# Fitting a nanobody to a flavodoxin domain

Let's begin with an asparagine near the end of a target helix, where the starting nanobody's CDR1 and CDR2 loops converged. It belongs to a flavodoxin domain-containing protein from Eubacteriales. Every structure and binding outcome here was computed rather than measured.

Here is the target: MKTMILFGSTYGYTKECAIKLANELEGEVCLVNIGKGTIPALDSYDTILIGGSIYMGQIQKKIKEYCISNEAALKNKNLGFFISCGTPDNFDDNIINAFPEPLLKSALSIENFGGELRTDKMKLSHKLITNLMKKATAKENNPQTKPLPQNIEKMVQTIQSKCH

And here is the starting binder: EVQLVESGGGVVQPGGSLRLSCAASGFTISDYIMYWYRQAAGIERELIARIRIGGGAEYVDSVKGRFTISRDNSENTMYLQMNSLRAEDTGLYYCAKLDIDIDEPGGNIWGQGTLVTVSS

In silico complex, binder last:
Amino acid sequence: MKTMILFGSTYGYTKECAIKLANELEGEVCLVNIGKGTIPALDSYDTILIGGSIYMGQIQKKIKEYCISNEAALKNKNLGFFISCGTPDNFDDNIINAFPEPLLKSALSIENFGGELRTDKMKLSHKLITNLMKKATAKENNPQTKPLPQNIEKMVQTIQSKCH
Amino acid sequence: EVQLVESGGGVVQPGGSLRLSCAASGFTISDYIMYWYRQAAGIERELIARIRIGGGAEYVDSVKGRFTISRDNSENTMYLQMNSLRAEDTGLYYCAKLDIDIDEPGGNIWGQGTLVTVSS
């Protein structure tokens, strides 16, 4: 099995999840940060896992644009999607907003890896918006955001059971 | 600068053993997923072994039970112990580091390779 993990990461948590995903998957893995370098051709990969962080209800623009531009090629692959979102109650909305419906329908696995806000690594504008969101969430007594590492393991098991 | 340098290749008879080394510089080898590949003449490079962060190892079926991947973190070096060598094990052997911040196509950082020849 040869897997490409294509991810967008603004704050580092999604990258850590992608590394853990790569560490748990069997076979050859290529990690691709959409914000850096050149994305390899899909031809030699059996499995494509695509994900990113959700900020203000949106995934990274480059991830969304890639999925739209490569929809036909991606449909021919063993496909998985992941998001890093600290508010699990919004999972369905965040997934539908992030990825084209035809790809979601063909996906073998769709997971939320949760979130961990890392304000010390944010740009000032993101930091200000994040703090405002924290105040709004706390005012509504919402649960704190947390990592969901069990969902990384779930994606691994699902992908490996369906691709072997 | 990140570098990987393979060594320990040579000519060996069938049934013999070799130990390949992959010396790493510019990064800490235990922080990364590491691979061994081989390339026979006229064939694409194939994955043969990997070692996970945390030390777990995986092998393709053709080498399982004969080859062992390991790391010595104090020397920042990965090894491939190859036992019970066969003619089909002949090829150029590469180590690779999984690149987590891609600057090059293909997603890995590669060494130059070391040649293993198994012949009677």

Numbering runs sequentially along each chain, without an antibody scheme. Each design was built from, and compared with, the current lead. I'll always label the target's residues; the rest are the binder's.

## 1. I102Y and G106I

In CDR3, I102 rested against target V32, while G106 grazed target C30, P40 and Y45. The predicted verdict on I102Y with G106I was detrimental. No reliable pose emerged. Added bulk may have crowded the loop at either position.

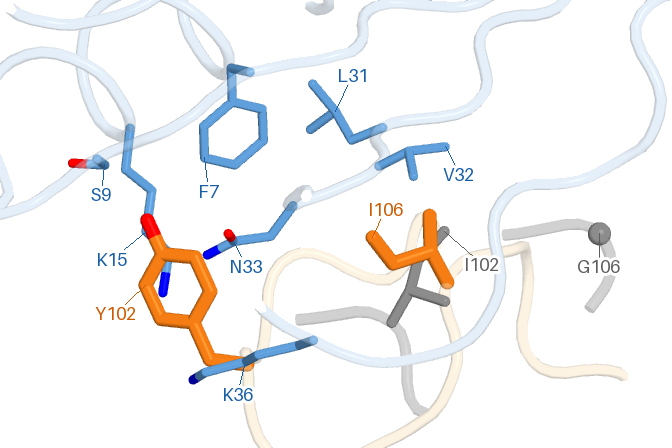
I102Y and G106I overlaid on the earlier pose near target V32, with old side chains gray, new ones orange and target residues blue. Only one of the repeated predictions is pictured each time, with dashes for its possible hydrogen bonds; a bond that most other predictions lack is treated as absent in the text.

## 2. I33L

I33, in CDR1, leaned on target helix residues A22 and N23. The I33L replacement reduced predicted affinity. The binder's placement became uncertain, so perhaps isoleucine's branch near the backbone suited this helix better.

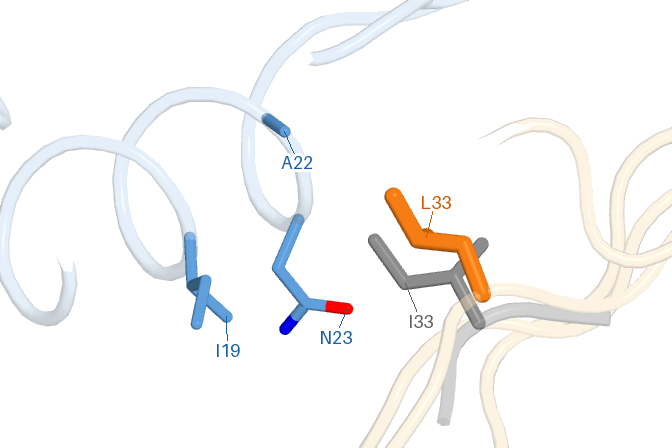
I33L beside target I19, A22 and N23.

## 3. I100P

CDR3's I100 touched target K15, I19 and L31. With I100P, the binder was expected to bind more tightly, and it became the current lead. Proline kept those contacts and reached target F7, while E58 gained a hydrogen bond to the target's G27 backbone. The ring plausibly stiffened the loop against this largely hydrophobic patch.

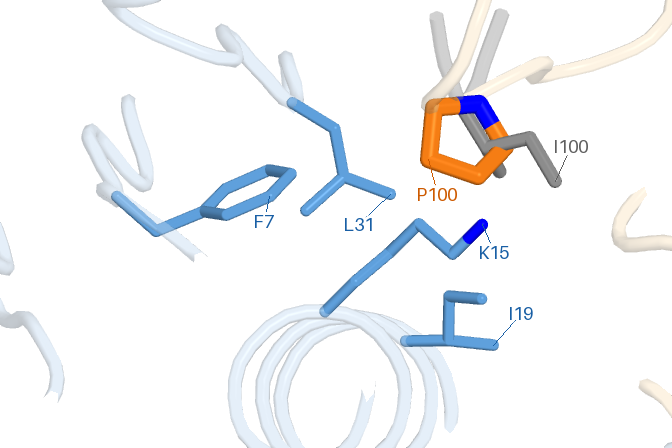
I100P among target F7, K15, I19 and L31.

## 4. I102V and D103P

Further along CDR3, I102 now skimmed target K36, and D103 skimmed target K36 and G37. Together, I102V and D103P were predicted to be beneficial, and both were kept.

V102 made only glancing contact, but P103's backbone hydrogen-bonded to target T38. P100 traded target K15 and I19 for target V32 and a backbone hydrogen bond with target N33, which D101 also bonded. The loop had apparently settled along the target's strand, though neither replacement can take sole credit.

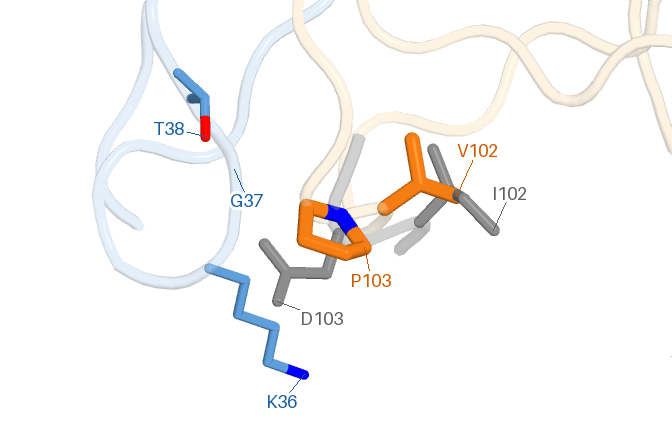
I102V and D103P near target K36, G37 and T38.

## 5. R52L and P100L

CDR2's R52 lay against target N23 and hydrogen-bonded to its backbone; P100 contacted target F7, L31, V32 and N33. Combining R52L and P100L sharply reduced predicted affinity, leaving no dependable pose. Leucine offers neither arginine's hydrogen bonding nor proline's rigidity, and either loss could have mattered.

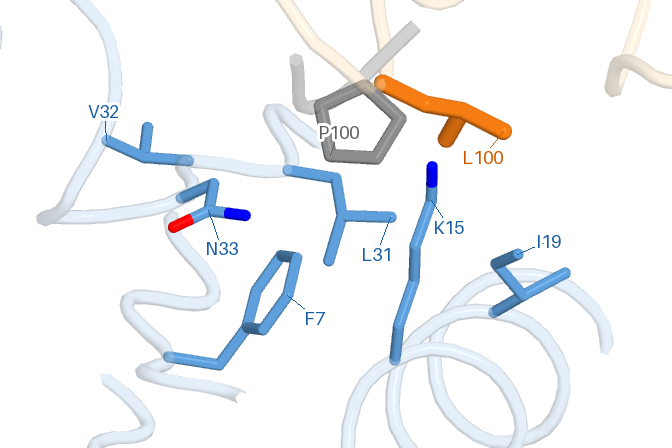
P100L near target F7, L31, V32 and N33.

## 6. Y35F and E104T

CDR1's Y35 hydrogen-bonded to the target's V29 backbone, and CDR3's E104 brushed target T38. With Y35F and E104T, tighter binding was expected, and this became the current lead. F35 lost the hydrogen bond, T104 still only brushed the target, and framework Y37 lost its packing against target E28. The contacts don't explain this gain.

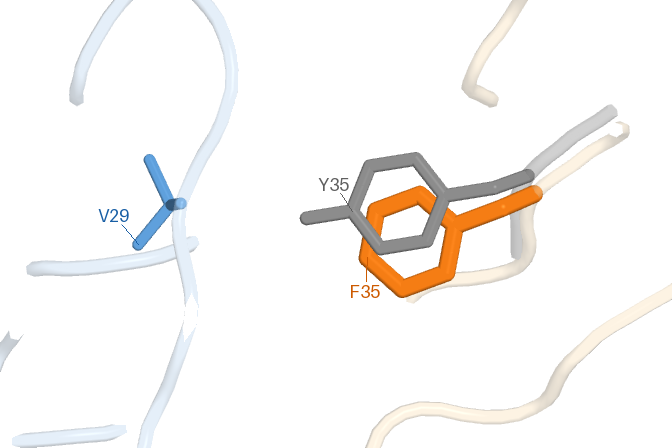
Y35F beside target V29.

## 7. R50V, I53S, D101W and T104L

In CDR2, R50 bonded to the backbone of target A22 and L25, and I53 held target N23. In CDR3, D101 formed salt bridges with target K15 and K36, while T104 grazed target T38. The computed verdict on R50V, I53S, D101W and T104L together was strongly detrimental. No convincing pose remained, possibly because several polar anchors went at once.

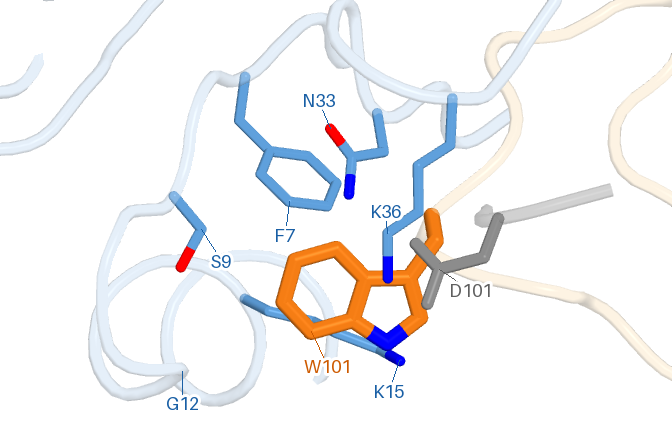
D101W overlaid on the earlier pose near target K15, N33 and K36.

## 8. R52Y

Now back to R52 and its hydrogen bond to the target's N23 backbone. The R52Y replacement greatly reduced modelled affinity. Tyrosine still lay against that residue but lost the bond, and new contacts from R50 and P100 didn't compensate. This helix end seemed to prefer a flexible, positively charged donor.

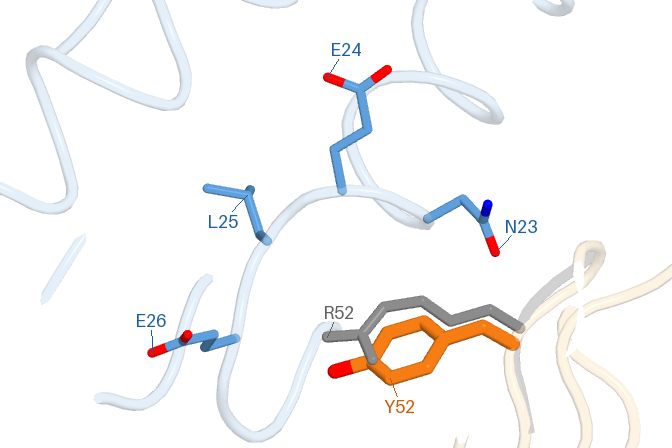
R52Y beside target N23, E24, L25 and E26.

## 9. P100E

P100 nestled against target F7, L31 and V32, its backbone bonded to target N33. With P100E, the binder was expected to bind less tightly. Yet glutamate kept those contacts and added a salt bridge to target K15. Losing rigidity or partly burying a charge may have cost more; E58 also approached the like-charged target E26.

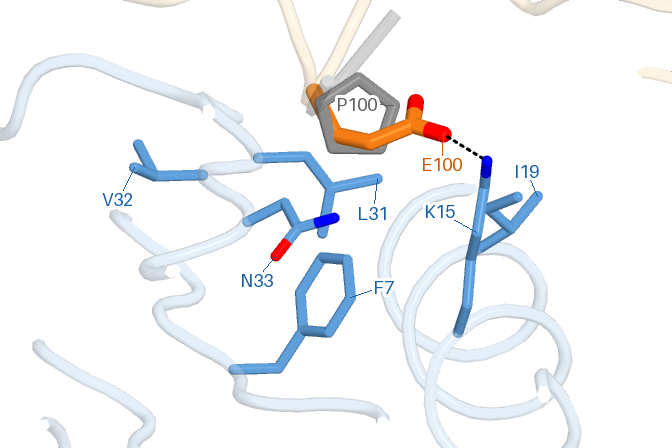
P100E among target F7, K15, L31 and N33.

## 10. P100V

The next replacement, P100V, put valine where proline met that same hydrophobic patch. The predicted verdict was heavily detrimental. Valine touched target F7, K15 and L31 but lost the backbone bond to target N33, and D101 let go of target N33 and K36. Hydrophobicity alone apparently couldn't hold the loop in place.

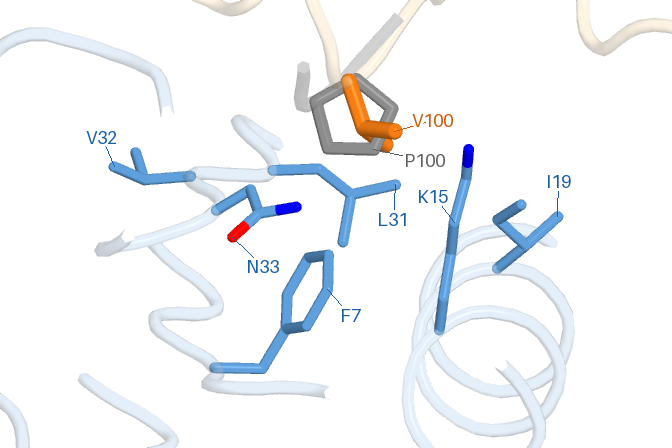
P100V near target F7, K15, L31 and N33.

## 11. F35Y, P100I, P103D and G107F

F35 and CDR3's G107 grazed target V29 and L31 respectively, while P100 and P103 bonded to target N33 and T38. Combining F35Y, P100I, P103D and G107F cut predicted affinity steeply. Y35 regained its hydrogen bond, but F107 found no stable partner and both prolines' backbone bonds vanished, suggesting that CDR3 had lost its fit.

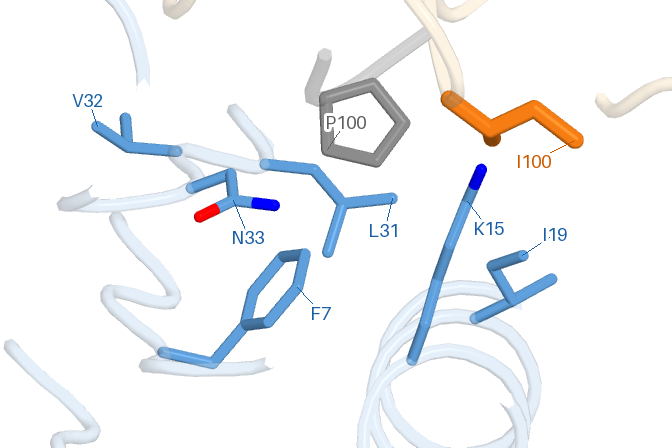
P100I among target K15, I19, L31 and N33.

## 12. F35L, R50Q, R52K and L98M

F35 lightly touched target V29, and CDR3's L98 rested on target L31. R50 bonded to the target backbone at A22 and L25, and R52 at target N23. With F35L, R50Q, R52K and L98M, the binder was expected to bind more tightly, and all four were carried forward.

Notice the handover: K52 took R50's backbone partners, while Q50 bonded to the target's G27 backbone. M98 spanned target V29 and L31, Y37 regained its packing on target E28, and L35 made no lasting contact. The rearranged bonds or the broader packing could have helped.

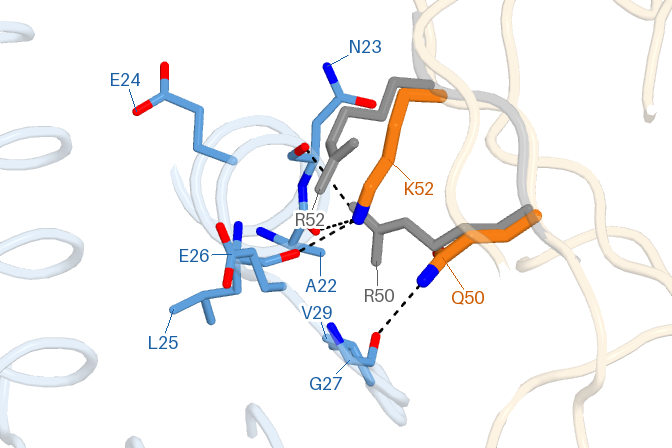
R50Q and R52K beside target A22, N23, L25 and G27.

## 13. K52R and D101E

K52 now capped the target's helix end, and D101 bridged target K15 and K36. For K52R with D101E, the computed verdict was severely detrimental, with no trustworthy pose. Both replacements preserved charge but lengthened the side chain, so reach probably mattered at one or both sites.

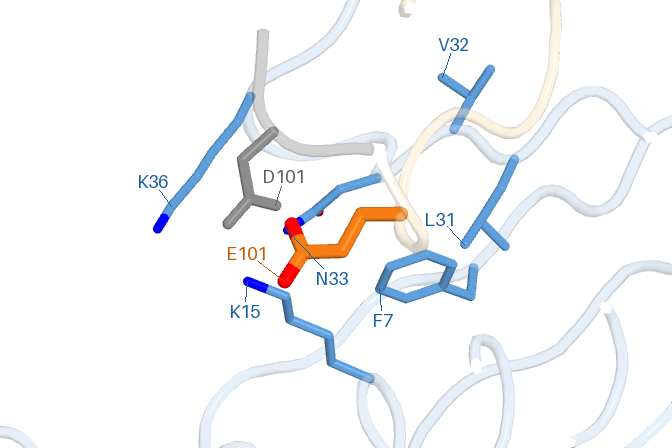
D101E overlaid on the earlier pose near target K15, N33 and K36.

## 14. P100A, P103I, P105L and G107S

Within CDR3, P100 held the target's hydrophobic patch, P103 and P105 met target T38, and G107 skimmed target L31. The P100A, P103I, P105L and G107S replacements greatly lowered predicted affinity.

A100 touched target F7 and K15, I103 met target K36, and S107 bonded to the target's L31 backbone. However, L105 had no steady partner, Y37 lost target E28, and D101 lost its bridge to target K36. Removing three prolines may have loosened the loop.

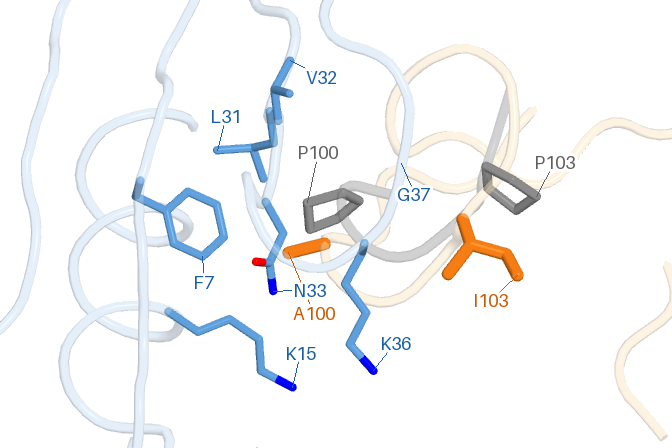
P100A and P103I near target F7, K15 and K36.

## 15. K52L

K52 donated hydrogen bonds to the backbone of target A22 and L25. With K52L alone, the binder was expected to bind far less tightly. It couldn't be placed reliably, plausibly because leucine's side chain offers backbone carbonyls no partner.

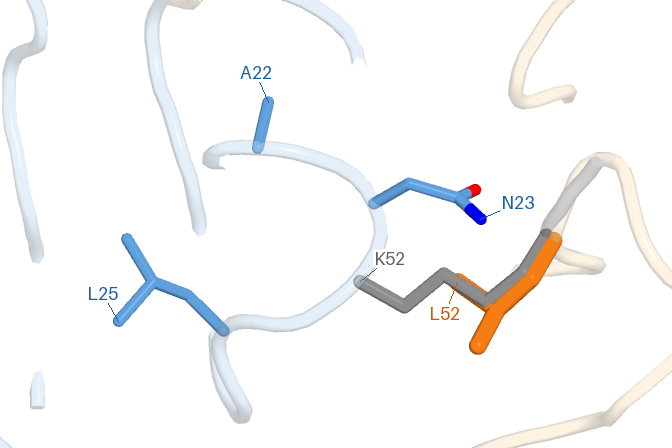
K52L overlaid on the earlier pose beside target A22, N23 and L25.

## 16. P100I and D101E

P100 and D101 both bonded to target N33. The predicted verdict on P100I with D101E was strongly detrimental. I100 made hydrophobic contacts and E101 still bridged target K15 and K36, but the bonds to target N33 disappeared, as did the grip of P103 and P105 on target T38. Salt bridges seemingly couldn't make up for altered loop geometry.

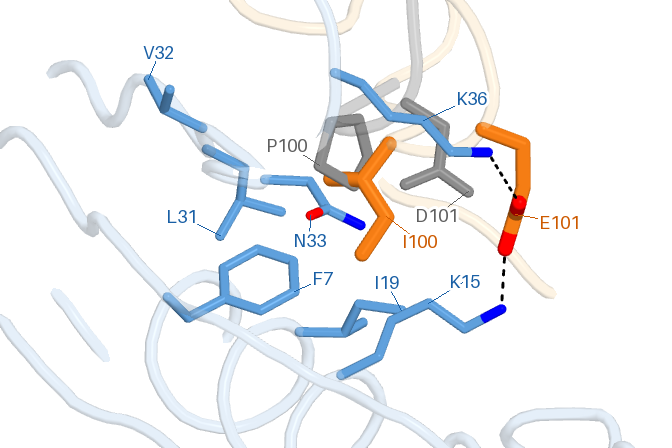
P100I and D101E among target F7, K15, N33 and K36.

## 17. I33F and D101W

I33 sat against target A22 and N23, and D101 paired with the target's lysines. Together, I33F and D101W drastically reduced modelled affinity and gave no credible pose. Crowding at the helix, loss of the negative charge, or both could have been responsible.

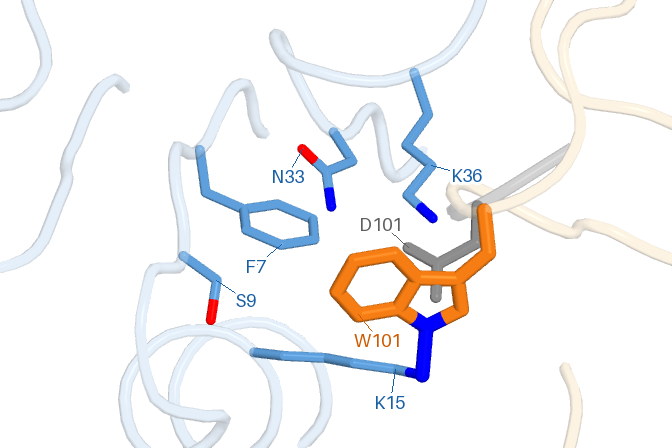
D101W near target F7, K15, N33 and K36.

## 18. P105T

CDR3's P105 lay against target T38. With P105T, the binder was expected to bind about as tightly, and the current lead stayed. Threonine touched target T38 and P40, suggesting that this position could manage without a ring.

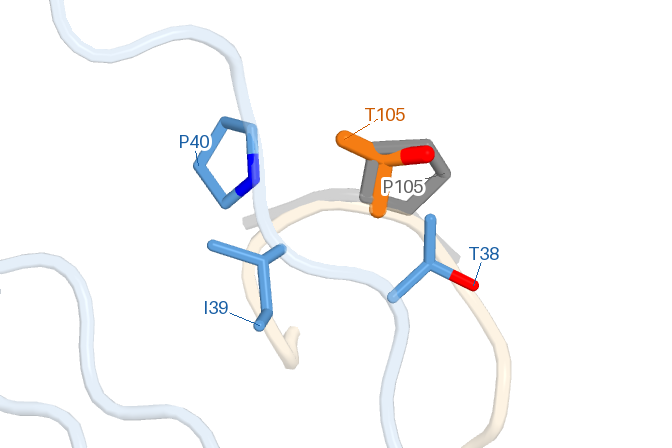
P105T beside target T38, I39 and P40.

## What this target wants

Design 12 was the best overall, with a confidently modelled interface and far better predicted binding than the start. It carried Y35L, R50Q, R52K, L98M, I100P, I102V, D103P and E104T.

Here is its sequence: EVQLVESGGGVVQPGGSLRLSCAASGFTISDYIMLWYRQAAGIERELIAQIKIGGGAEYVDSVKGRFTISRDNSENTMYLQMNSLRAEDTGLYYCAKMDPDVPTPGGNIWGQGTLVTVSS

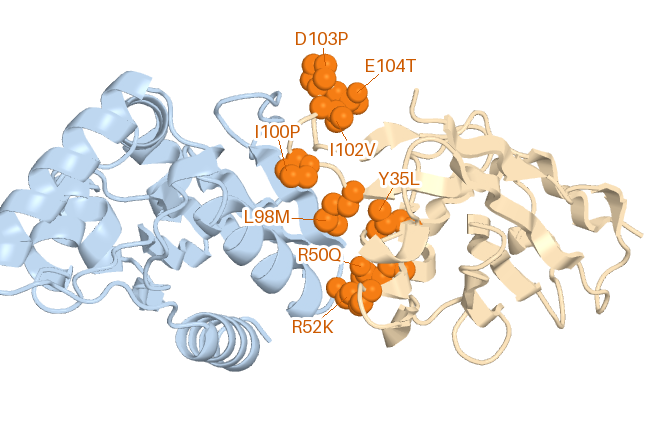
The final complex, with the target pale blue, the binder pale orange and side chains that differ from the start as orange spheres.

So what should you take away? In CDR3, the predictions favored P100 on the target's hydrophobic patch, a short acidic D101 between target K15 and K36, and backbone bonds from P103 and G106 to target T38. At the target's helix end, they favored branched I33 and a flexible, positive donor at binder position 52, with lysine accompanying Q50 in the best design. Y37, I53 and hydrophobic M98 supplied supporting contacts, though none was tested alone.

The predictions argued against giving up P100 or putting leucine or tyrosine at position 52. Enlarging D101 also looked risky, although it always came with other replacements. Above all, they favored a binder shaped to meet this target's exposed backbone.